# Designing a minibinder against a Eubacteriales NUDIX hydrolase

The target is a NUDIX hydrolase from Eubacteriales.

Target sequence: MVEFKLYDVLVKETNLCFVDIVARYEENWVLCRVKERENWECPGGHIEAGETAYEAAKRELWEETGACEFILKPVGFYGVKGNDGLLQSDMEIYGQIYYAEIKKLGTLPEFEVEEIQLFAELPDNWTYPYAHPLFCSLTENLYVKARKILDLE

Starting binder: MKEFEGKKLRIRYREDGEVIAVDVPVMDFVKVLKRYLGPDTPISLQLVPDENPEPGKALVVRVYN

Computed backbone of the complex, before any changes:
Amino acid sequence: MVEFKLYDVLVKETNLCFVDIVARYEENWVLCRVKERENWECPGGHIEAGETAYEAAKRELWEETGACEFILKPVGFYGVKGNDGLLQSDMEIYGQIYYAEIKKLGTLPEFEVEEIQLFAELPDNWTYPYAHPLFCSLTENLYVKARKILDLE
Amino acid sequence: MKEFEGKKLRIRYREDGEVIAVDVPVMDFVKVLKRYLGPDTPISLQLVPDENPEPGKALVVRVYN
Repeated sequence: MVEFKLYDVLVKETNLCFVDIVARYEENWVLCRVKERENWECPGGHIEAGETAYEAAKRELWEETGACEFILKPVGFYGVKGNDGLLQSDMEIYGQIYYAEIKKLGTLPEFEVEEIQLFAELPDNWTYPYAHPLFCSLTENLYVKARKILDLE
Repeated sequence: MKEFEGKKLRIRYREDGEVIAVDVPVMDFVKVLKRYLGPDTPISLQLVPDENPEPGKALVVRVYN
């Protein structure tokens, strides 16, 4: 059983283990396929010693997509625990969700990601189906639906 | 899942130096989870008070295997 929590408040950064980035480029989702895997996921990874969450998000976005010009904004916070073969934690561990508007994509660096793909519509096969598609829906609500309703620019 | 119709989760985030609050329909999240976890995956959803540094709410998703 996996338990996932999407929080509505900002959280103290010292408790964060992960960053996850919902990345857009020219109205497409930018998703990653890790080497020797078949499923899609948002760019992201562990926060390394000495990094802030923002620094980790910038590094992971570049490492996993090759993005070299972008706007990057924190937009949510989650906790996760349980066991499903990809996650094994008895304690809740936390991640910071970012939204990235990529201005320029460069060459994909040679790290853990085999390829990226631009999607006009989200794919059906996900590494983290309880999390990453929900993060994409969150950013649509913040940057598409809400802006229409609130008449904000 | 009808119990979430009309319910919203308020998300607070920072935009250009300002804190913005957006009410997100919980049903949008329910639909996404059902679509991408598959129709036969047992799930439980609950909207709960959050006891982090500030009072708020959390959407809790439990995926049973």

Every structure and binding effect described here is a computational prediction, not a measurement.

## The binder's fourth strand

The first variant is L59K+V61A. Binder L59 and V61 make backbone hydrogen bonds with target L6 and F4, respectively, and V61 also packs against F4. Incorporating L59K+V61A is predicted to reduce affinity sharply, and no reliable pose emerges. Lysine and alanine keep the same backbone groups, so the likely loss is hydrophobic support for the paired strands, though either replacement could be responsible.

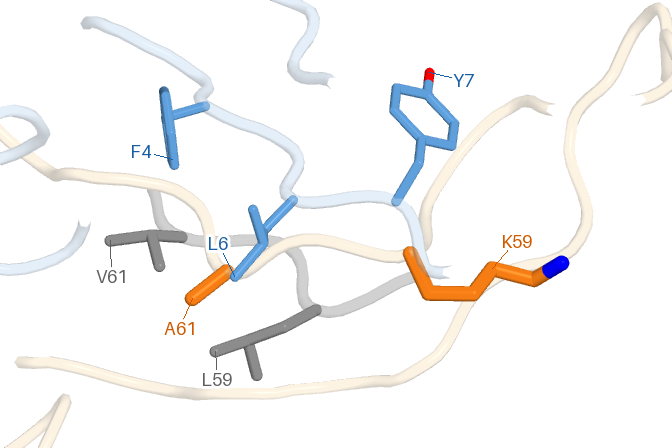
L59K+V61A laid onto the earlier pose near target F4, L6 and Y7, with old side chains gray, new ones orange and target residues blue. Only one of the repeated predictions is pictured each time, with dashes for its possible hydrogen bonds; the text counts only contacts that most of the models share.

V24I+V61R changes binder V24, which rests against target N141, and again the valine beside target F4. The pair is expected to weaken binding greatly, leaving the pose uncertain. A long, charged arginine probably fits poorly against F4, although V24I may contribute.

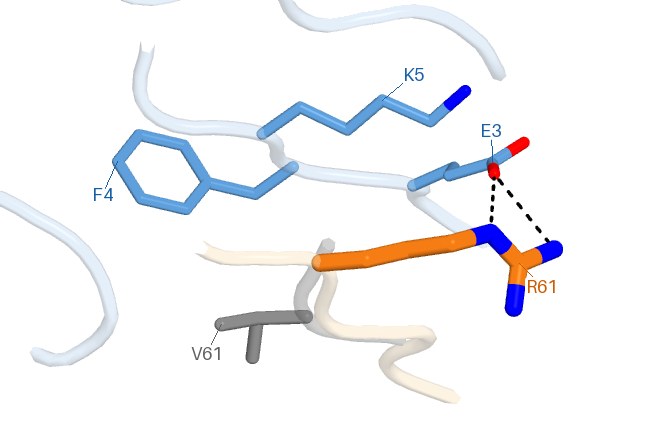
V61R beside target E3, F4 and K5.

## The first strand and the helix

Y13F removes the hydroxyl from a first-strand binder residue that packs against target L142 and Y143. Against the target, this variant is predicted to perform on par with the working design, which stays unchanged. F13 now touches target L10, and binder E15 and D28 lose polar contacts with target R147, N141 and K145. Neither these contacts nor the hydroxyl appears essential.

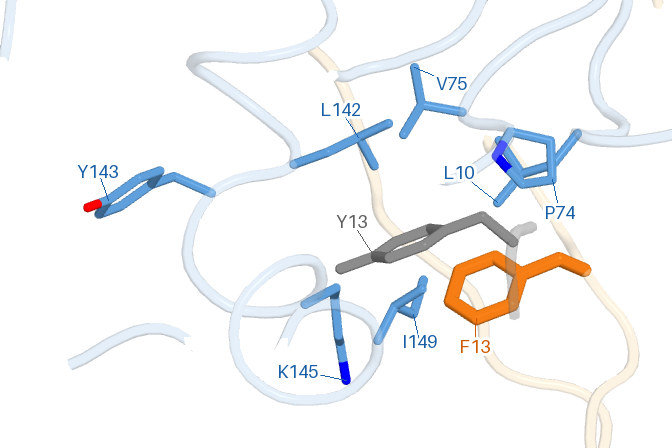
Y13F with target L10, P74, V75, L142 and Y143 among its neighbors.

L33F+Y36L alters the binder's helix, where L33 contacts target Y130 and L134, and Y36 contacts target D124, W126 and P133. Incorporating both is predicted to reduce affinity. F33 keeps the leucine's partners, but L36 reaches only P133. Losing the tyrosine's broad surface is a plausible cause, though the replacements are not separated.

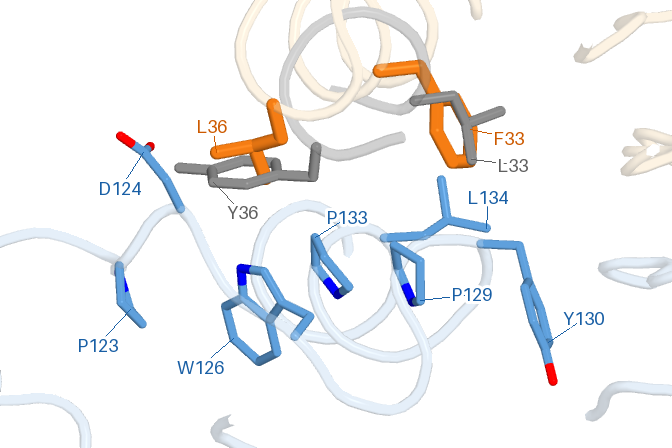
L33F+Y36L near target D124, W126, Y130, P133 and L134.

L33M+Y64E changes the same leucine and binder Y64, a loop residue lying against target M1. This is expected to weaken binding. M33 still meets target Y130 and L134, whereas E64 only grazes M1. Glutamate may be a poor substitute for a ring beside methionine, but M33 cannot be excluded as the cause.

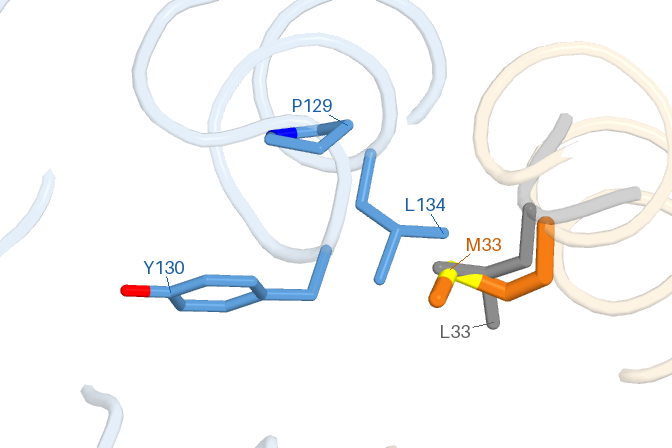
L33M beside target P129, Y130 and L134.

F29N replaces a binder helix residue that packs against target L6, L134 and L138. The variant is predicted to perform far worse than the working design and has no dependable pose. A small polar amide probably cannot cover this hydrophobic patch.

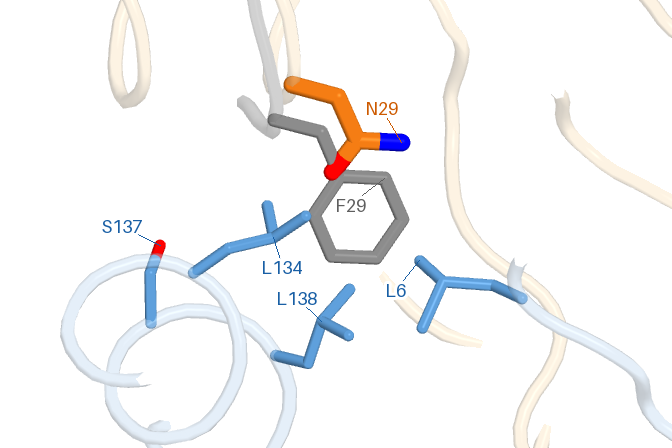
F29N among target L6, L134, S137 and L138.

L33Q puts an amide in place of the binder leucine touching target Y130 and L134. Incorporating it is predicted to leave affinity about the same, and it is not kept. Q33 gives up L134 but still packs against Y130 and hydrogen-bonds to its backbone, which may offset the loss.

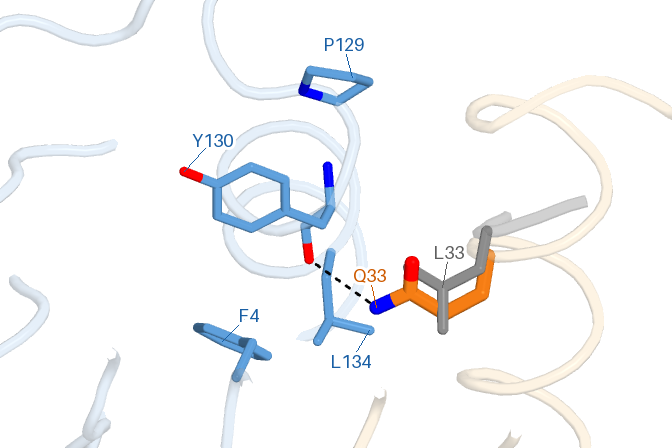
L33Q near target F4, P129, Y130 and L134.

D28L replaces a binder helix aspartate that hydrogen-bonds to target N141 and forms a salt bridge with target K145. It is expected to weaken binding severely, with no trustworthy pose. The lost contacts alone do not explain this, since Y13F sheds both at no evident cost. Leucine may simply be unsuited to these polar surroundings.

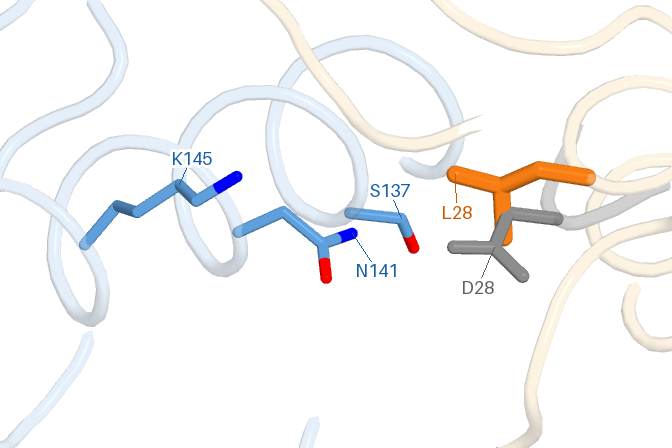
D28L beside target S137, N141 and K145.

Y13F+L47P revisits the binder tyrosine on target L142 and Y143, and also changes L47, a third-strand binder residue with no lasting target contact. This variant is predicted to perform far better, and it becomes the working design. F13 now packs against target P74 and V75, while binder I11, R12 and V48 gain contacts with target L6, L10 and Y7, respectively. Because Y13F alone is neutral, the proline seems to matter, at least alongside F13. It makes no steady contact itself and may act by shaping the binder's sheet.

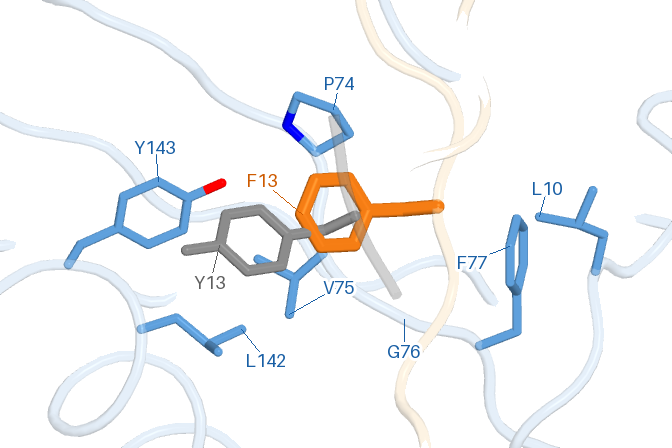
Y13F near target L10, P74, V75, L142 and Y143.

F29L+D40N changes the binder ring on target L6, L134 and L138, along with a binder loop residue that has no steady contact. Incorporating the pair is predicted to boost affinity, and both are carried forward. L29 packs against L134, binder V24 gains a contact with L138, and N40 stays clear of the target. Taken with F29N, this suggests that position 29 needs a hydrophobic side chain but not a ring. The gain cannot be assigned to either replacement alone.

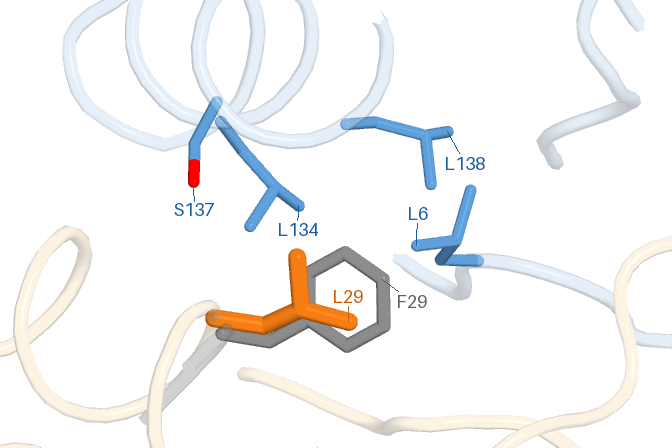
F29L among target L6, L134, S137 and L138.

## Around target Y7, D8 and D124

P49V replaces a proline in the binder's third strand that does not steadily touch the target. It is expected to leave binding as is, and the proline stays. V49 makes no lasting contact either, which probably explains the tolerance.

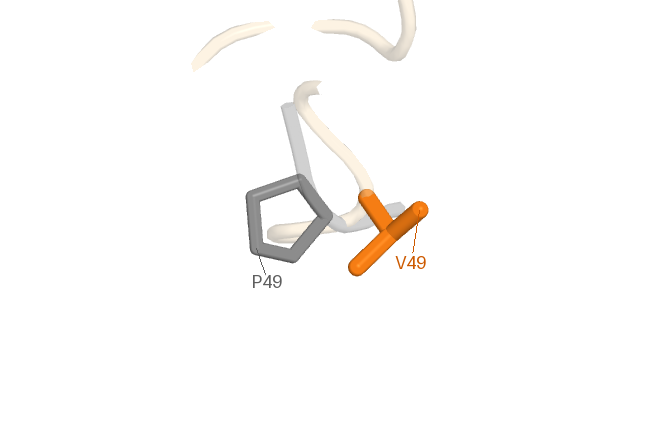
P49V, with no target residue close enough to draw.

R10N+P39D changes binder R10, which only brushes target D8, and binder P39, a loop residue without steady contacts. The variant is predicted to perform on par with the working design and is set aside. N10 and binder R12 gain hydrogen bonds with D8, while D39 stays off the interface. Binder I11 trades target L6 for D8 and L142, so the gains and losses may cancel.

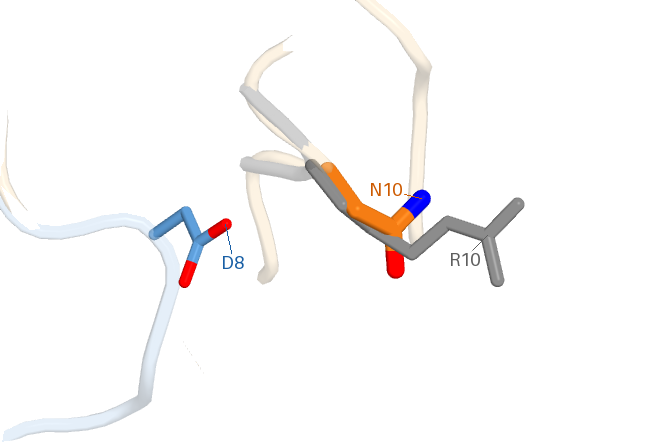
R10N beside target D8.

R35F replaces the binder helix arginine that forms a salt bridge with target D124. Incorporating it is predicted to reduce affinity greatly. F35 finds no steady partner, and binder V24 loses its contact with target N141. Beyond breaking the bridge, the replacement puts a bulky nonpolar ring near an acidic residue, which may be the larger problem.

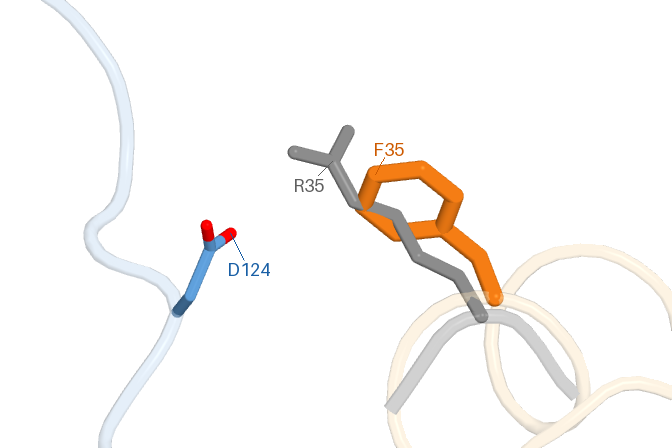
R35F near target D124.

R10N+P49V combines two earlier replacements, at the binder arginine grazing target D8 and the noncontacting third-strand proline. It is expected to leave binding essentially unchanged, and neither is adopted. N10 only skims D8 this time and V49 remains off the interface, so both positions seem permissive.

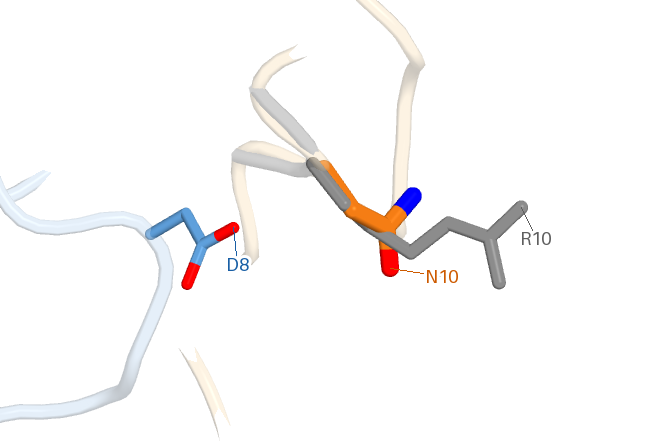
R10N next to target D8.

P53G changes a proline in the binder's fourth strand that lightly touches target L10. The variant is predicted to perform better and becomes the working design. G53 has no steady target contact, so contacts do not explain the gain. Added backbone freedom may help the strand settle against the target.

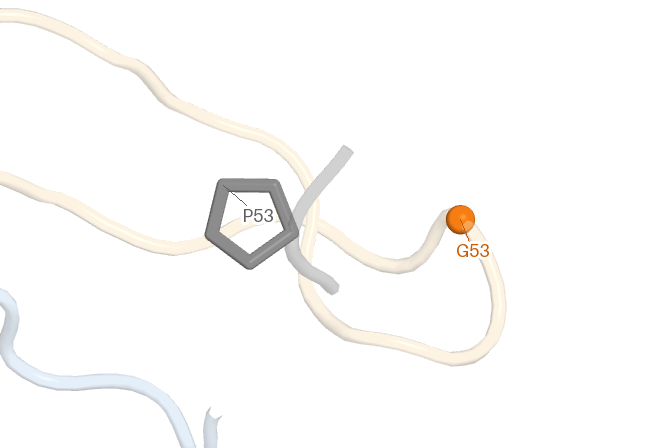
P53G with the old binder laid onto the new pose and no target residue close enough to draw.

I11L+V48R changes binder I11, which packs against target L6 and L138, and binder V48, which packs against target Y7. Incorporating the pair is predicted to reduce affinity, so it is dropped. Both new residues keep those partners, though binder Y36 loses a hydrogen bond to the backbone of target P123. The contacts explain little. Isoleucine and valine are β-branched and favor strands, so replacing them may loosen the sheet.

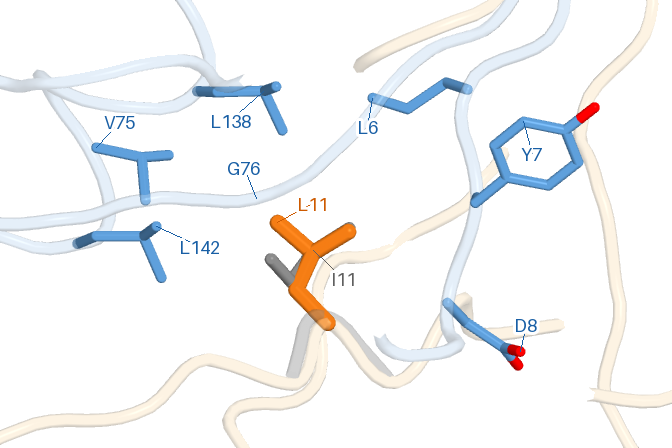
I11L among target L6, Y7, D8, L138 and L142.

R10E+R35K changes the binder arginine brushing target D8 and the one bridging to target D124. It is expected to leave binding as is, and the working design stands. E10 remains marginal, K35 makes no steady contact, and binder K57 gains a salt bridge with D8. The D124 bridge thus looks dispensable here, perhaps because lysine keeps the site polar and positive, or because the new bridge compensates.

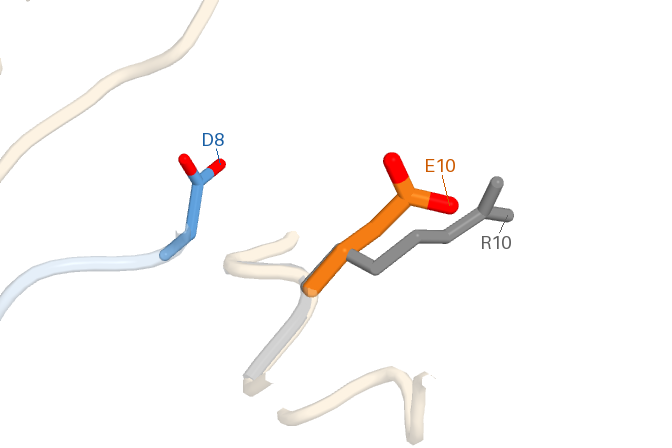
R10E beside target D8.

## The whole interface

The best design carries Y13F+F29L+D40N+L47P+P53G. It is predicted to bind far better than the starting binder, with a confidently modelled interface.

Final binder: MKEFEGKKLRIRFREDGEVIAVDVPVMDLVKVLKRYLGPNTPISLQPVPDENGEPGKALVVRVYN

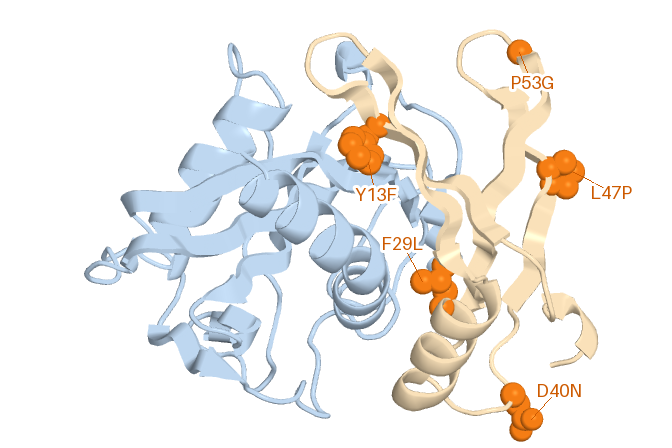
The final complex, with the target pale blue, the binder pale orange and side chains that differ from the start as orange spheres.

The predictions favor a binder strand whose residues 57, 59, 61 and 63 pair through the backbone with target D8, L6, F4 and V2, with hydrophobic side chains retained at 59 and 61. Nearby, they favor β-branched binder I11 against target L6 and L138, V48 against Y7, and aromatic rings at binder 13 and 64 against target P74 and V75 and against M1, respectively. Much of this evidence comes from paired replacements.

On the binder's helix, the predictions favor a hydrophobic residue at 29 facing target L134 and L138, leucine or glutamine at 33 against Y130, and tyrosine at 36 across D124, W126 and P133. Aspartate at 28 and arginine or lysine at 35 suit the polar margins. Proline at binder 47 and glycine at 53 appear to help indirectly, while 10, 39 and 49 tolerate the changes tried. The predictions argue against placing polar residues on the hydrophobic patches, or greasy ones beside target K145 and D124.